# Substitutions in a minibinder against the Era KH domain

The target is the KH type-2 domain of the GTPase Era from Rippkaea orientalis.

Target sequence: IREQILQQTRQEIPHSVAIVIEKVEETPTLTRVFAAINVERDSQKGIIIGKKGAMLKAIGTAAREQMQKLITGEVYLQLFVKVEP

Starting binder sequence: SDNSFTIIGVGPDIDTITDYDANGNVLEIEEYPADPDRVFANDSKAETRRILLIVKDIFMAFGRAVARMGLGEKYKEAFDKILKEIDDAIAANQ

Here is the predicted structure of the unmutated complex.
Amino acid sequence: IREQILQQTRQEIPHSVAIVIEKVEETPTLTRVFAAINVERDSQKGIIIGKKGAMLKAIGTAAREQMQKLITGEVYLQLFVKVEP
Amino acid sequence: SDNSFTIIGVGPDIDTITDYDANGNVLEIEEYPADPDRVFANDSKAETRRILLIVKDIFMAFGRAVARMGLGEKYKEAFDKILKEIDDAIAANQ
């Protein structure tokens, strides 16, 4: 039953997500990026966050690493999920 | 509905996970040393693909923000290369 629910909710995620870069603060040694993941419904929010935030942490870690490849200096990424119907 | 939310911070030294209630009050803070040796999700291919799709969207939005800051074409080649690496990783997890 739970596996069927997860399969059904997977169909909603890729097209319902919008990324907003709320702020980029740049210094010579550190770039701070503040981003929101906008989802349409509360059920999608839980899926993106995952148990104890594990999925959101995986997303943030991977995203920071890609940003780190692009720019000089250290990168700090703040990321959160927001419901925007 | 549940209006609580979670913010993560991923930095060079410390990662944080902060849970908030609907009013913006902090419910819980977890701090970890940044772990450069931590392997990204060795989860099912479906979960890995989902994570990578969101990472791609974040990286694309970041590229647009960087372009608005006037960084010009010097970052364009590097950006396109990294984006292709993400796309290749997504394809590898079908």

All structures and substitution effects described here come from computational prediction, not measurement.

## Candidate 1: A65M+M69R

In the binder's first helix, A65 rests against target I21, and M69 against target V24 and E26. With A65M+M69R, predicted affinity is essentially unchanged, so the starting design remains the parent, the best design so far. M65 reaches target V24, while R69 forms a salt bridge with target E26 and a hydrogen bond to the V24 backbone. The cost of desolvating these polar groups may offset their pairing.

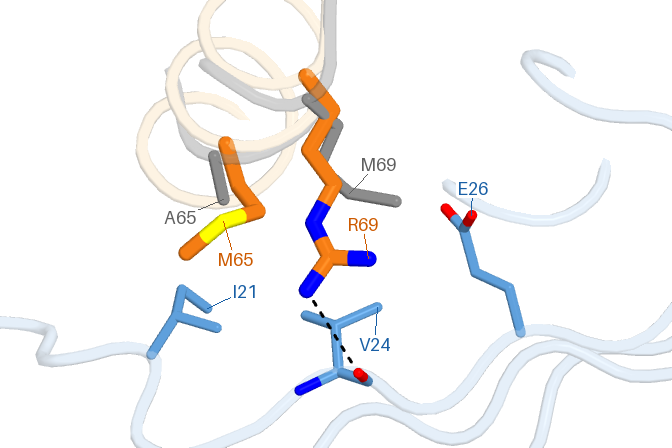
A65M+M69R beside target I21, V24 and E26, with old side chains gray, new ones orange and target residues blue. These views use one predicted model apiece and draw its polar contacts as dashes; the text goes by what most predictions agree on, which may be fewer bonds.

## Candidate 2: G9D

G9, in the binder's first strand, only grazes target Y76, L77 and Q78. With aspartate here, the modelled interface improves, and this candidate becomes the parent. D9 hydrogen-bonds to target Y76 and Q78, probably reinforcing the neighboring backbone pairing between binder and target strands.

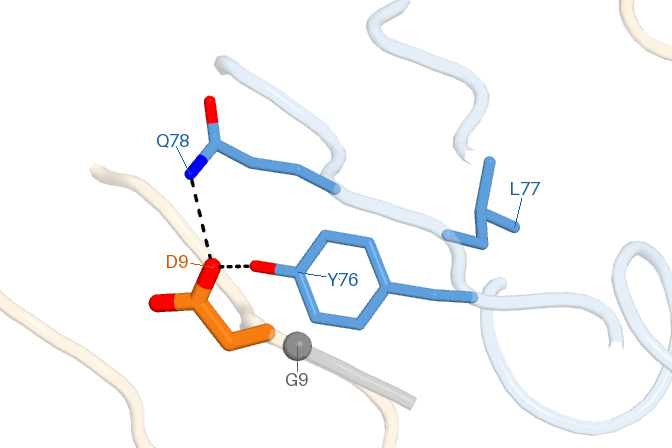
G9D beside target Y76, L77 and Q78.

## Candidate 3: N3G+T6A+D9N

Binder N3 has no stable target contact, T6 touches target I49 and pairs with the V81 backbone, and D9 bonds to target Y76 and Q78. The candidate is an equivalent predicted binder, and the parent stays. A6 and N9 preserve those contacts, suggesting that hydrogen bonding matters more than charge at position 9.

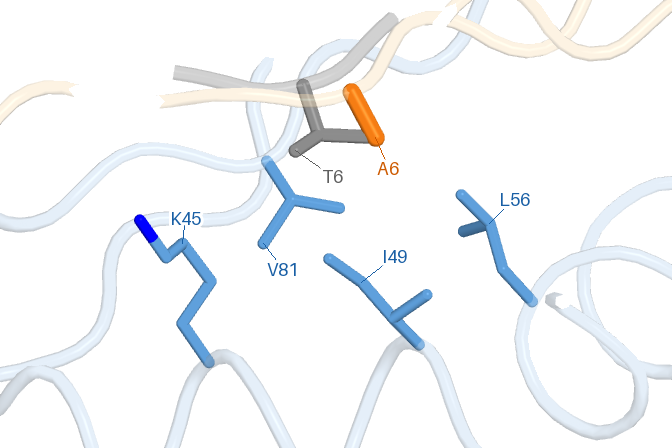
T6A beside target K45, I49, L56 and V81.

## Candidate 4: I8A+D87N

I8, in the binder's first strand, contacts target L56, K57 and L79, whereas D87, in the second helix, has no steady partner on the target. Predicted affinity holds level, and neither substitution is kept. A8 retains target L56 and the backbone bond to L79, which may make the larger side chain dispensable.

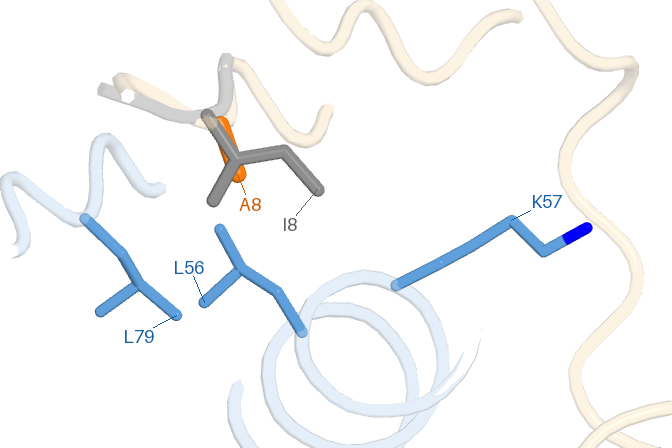
I8A beside target L56, K57 and L79.

## Candidate 5: F5Y+I8A+A78K

Here I8A accompanies changes at binder F5, which lies against target F80 and K82, and A78, which brushes target L70. The modelled interface neither improves nor deteriorates, leaving the parent in place. Y5 loses the phenylalanine's packing, while K78 meets target L70 and bonds to its backbone. A loss and a gain may cancel.

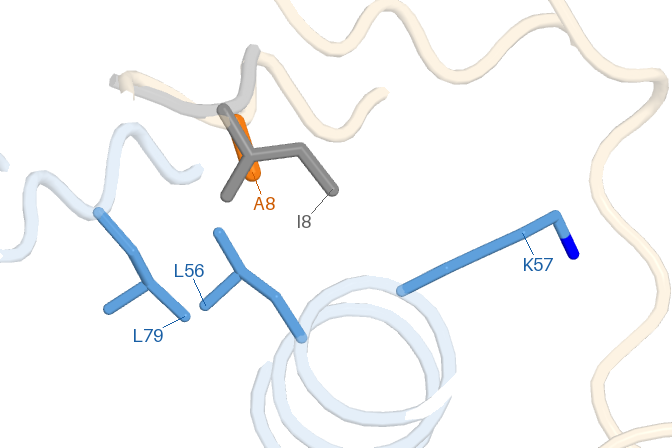
I8A with target L56, K57 and L79.

## Candidate 6: F5Y+I8A+D80E

The same two strand substitutions now join one at binder D80, a second-helix residue without a lasting target contact. Binding is expected to be about as strong as before, so the parent stands. Y5 keeps target F80 this time, and E80 reaches target I5, with no evident net benefit.

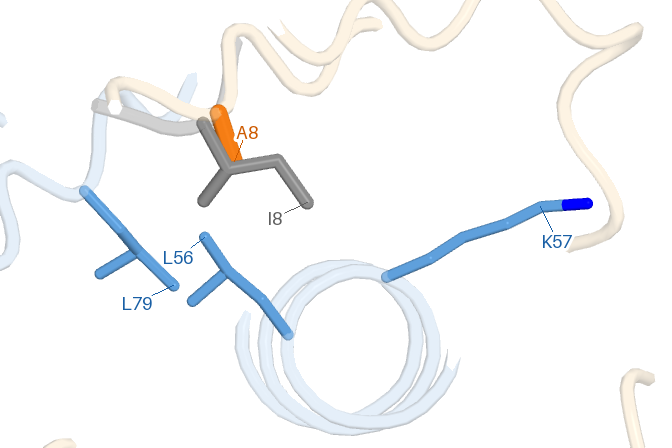
I8A near target L56, K57 and L79.

## Candidate 7: I54W+I58L

In the binder's first helix, I54 contacts target I48 and I59, and I58 contacts target I19, A63 and L79. Predicted affinity is similar, and both isoleucines stay. W54 adds target H15, I19 and I37, while L58 gives up I19, so packing may simply be redistributed.

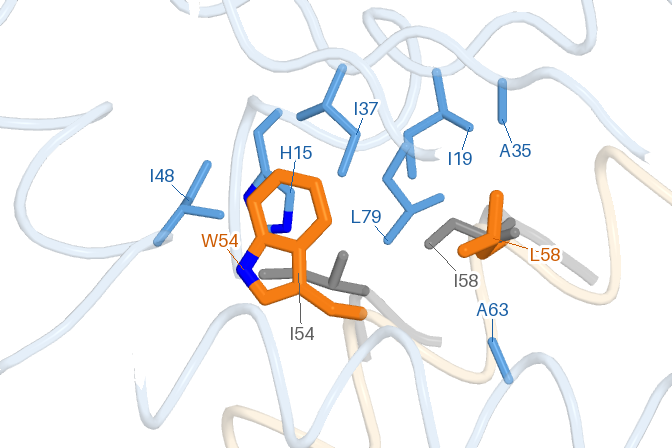
I54W+I58L among target H15, I19, I37, I48, A63 and L79.

## Candidate 8: I8A+D43F+A78K

I8A and A78K return, alongside a change at binder D43, a loop residue with no consistent target contact. This candidate is a better predicted binder, and all three substitutions pass into the new parent. F43 settles against target A54, M55 and A58, a nonpolar helical patch suited to an aromatic ring. Since the other two substitutions brought no gain in candidate 5, D43F is a plausible contributor, but no candidate isolates it.

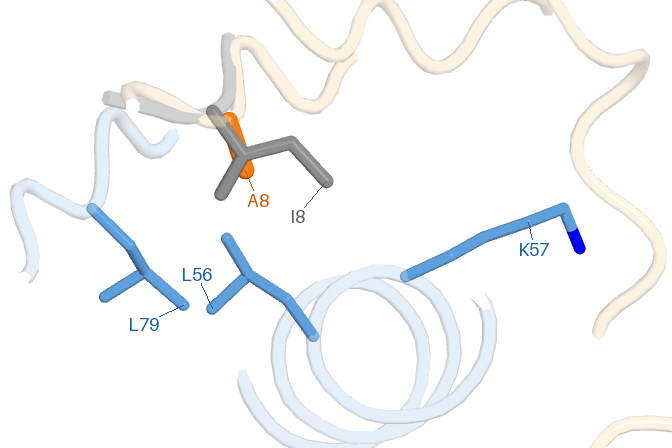
I8A alongside target L56, K57 and L79.

## Candidate 9: P12M+I17W

Binder P12, in a loop, touches target E74, and I17, in the second strand, touches target K57. The modelled interface deteriorates, and the pair is dropped. M12 gains a backbone hydrogen bond to target R64, and W17 spreads over target L56, K57 and G60, but binder D15 and Y32 lose their packing against K57. The indole may crowd its neighbors, or the loop may need proline's rigidity.

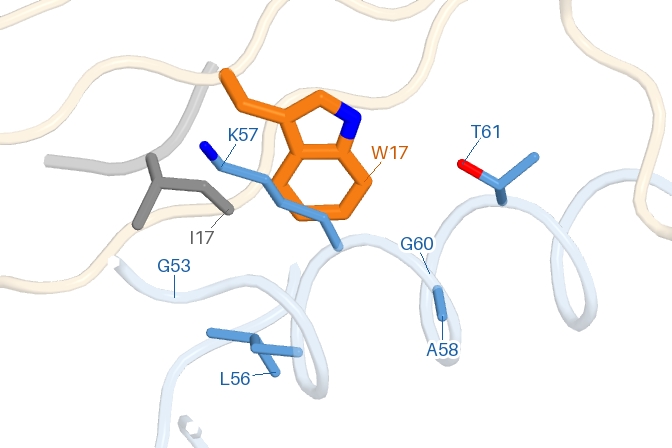
I17W beside target L56, K57 and G60.

## Candidate 10: I86Y

I86, in the binder's second helix, leans on target Q66. Tyrosine leaves predicted affinity about where it was and is not adopted. Y86 adds a hydrogen bond to target Q66, but the salt bridge between binder E85 and target K69 disappears, perhaps an even trade.

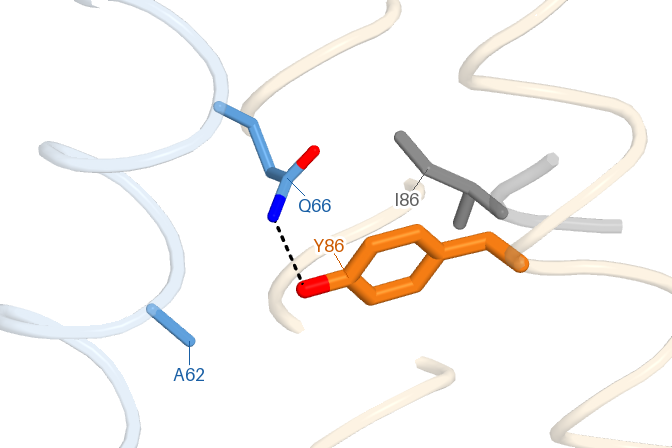
I86Y beside target A62 and Q66.

## Candidate 11: A8Y+R49M+D57L

Binder A8 touches target L56. In the first helix, R49 forms a salt bridge with target E12, and D57 contacts target I19. The candidate is expected to be a weaker binder, so the parent is retained. M49 forfeits the salt bridge, and L57 only skims the target. Y8 reaches target K57 and G60, while binder V10 loses its packing on target G60 and R64. Crowding along the strand or the lost charge pair could be responsible.

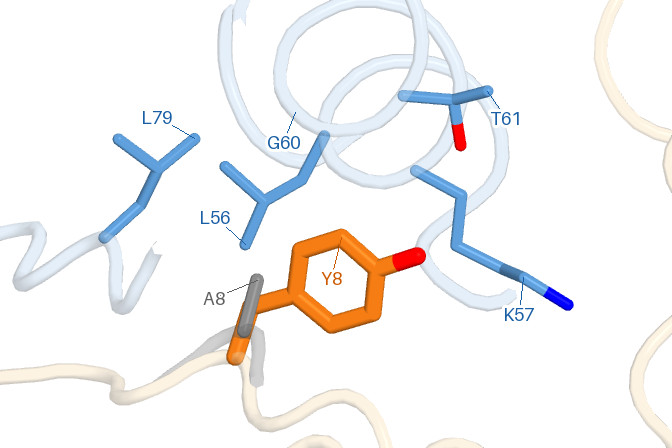
A8Y beside target L56, K57, G60 and L79.

## Candidate 12: E30Y+R50Y

E30, in the binder's third strand, makes no persistent target contact, and R50, in the first helix, touches target I47. Predicted affinity is higher, and both tyrosines are carried forward. Y30 lies against target K52, and Y50 against target P14 and I47. Aromatic rings suit these residues' hydrocarbon surfaces, though either substitution could account for the gain.

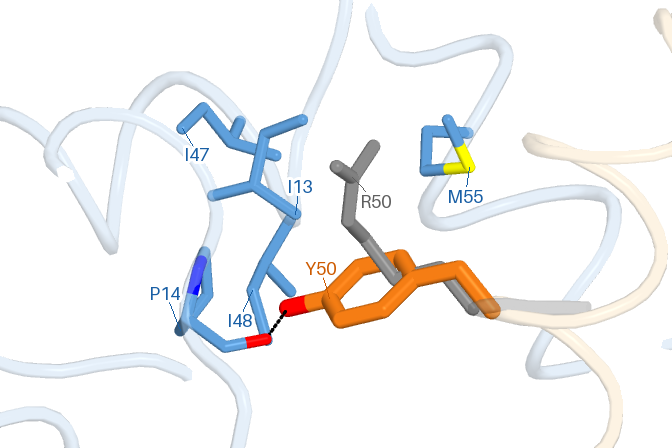
R50Y beside target I13, P14, I47, I48 and M55.

## Candidate 13: F5D+D9T

In the current parent, F5 rests on target F80, and D9 hydrogen-bonds to target Q78. Replacing both gives a slightly poorer predicted binder, which is set aside. D5 trades aromatic packing for a salt bridge with target K45, and T9 loses the hydrogen bond. The new charge pair apparently falls short of compensating.

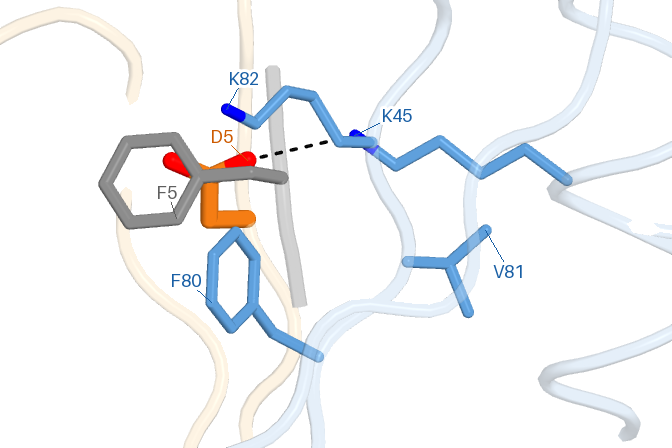
F5D beside target K45, F80, V81 and K82.

## Candidate 14: T6V

Binder T6 contacts target I49 and pairs with the V81 backbone. With valine, the modelled interface is comparable, and the parent is kept. V6 holds both contacts and adds target L56. As alanine is also tolerated in candidate 3, the backbone probably matters most here.

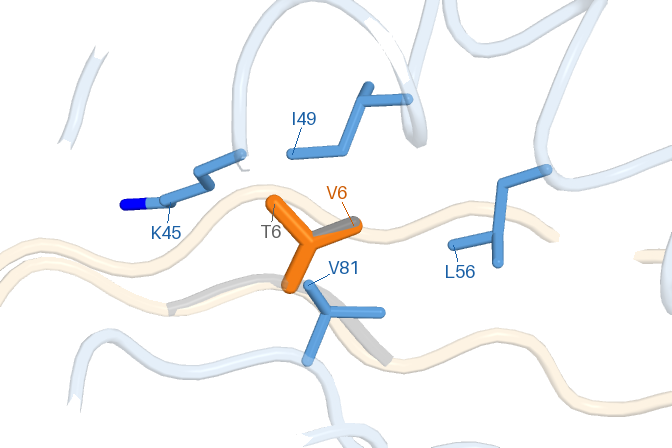
T6V beside target K45, I49, L56 and V81.

## G9D+I8A+D43F+A78K+E30Y+R50Y

Candidate 12 is the best overall, and a far better predicted binder than the starting design.

Final binder sequence: SDNSFTIADVGPDIDTITDYDANGNVLEIYEYPADPDRVFANFSKAETRYILLIVKDIFMAFGRAVARMGLGEKYKEKFDKILKEIDDAIAANQ

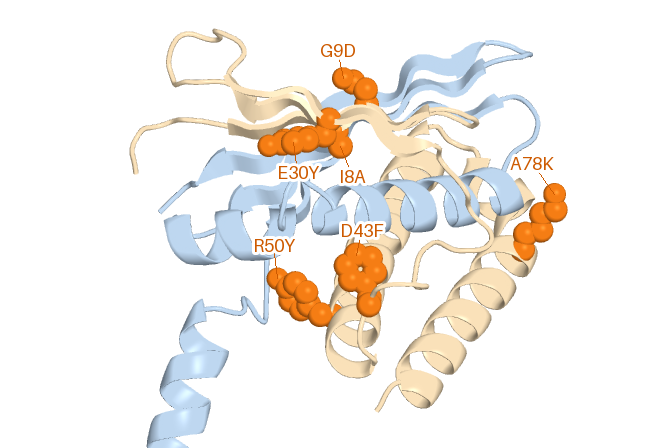
The final complex, with the target pale blue, the binder pale orange and side chains that differ from the start as orange spheres.

The predictions favor a binder strand whose positions 6, 8 and 10 pair with the backbone of target V81, L79 and L77. Small side chains suffice at 6 and 8, while 9 does best with a hydrogen-bonding partner for target Q78, such as aspartate or asparagine. Nonpolar binder residues I51, I54, V55, I58 and F62 cover the surface around target I59, A63 and L70, joined at L70 by binder Y75, F79 and I82.

Around this core, the favored combination places aromatic rings at binder positions 30, 43 and 50. Extra bulk at 54 or 86 shows no predicted advantage. The combinations to avoid, none separated into single effects, are a large ring at 8 with loss of R49 and D57, a large ring at 17 with loss of P12, and removal of both the F5 ring and the D9 hydrogen bond.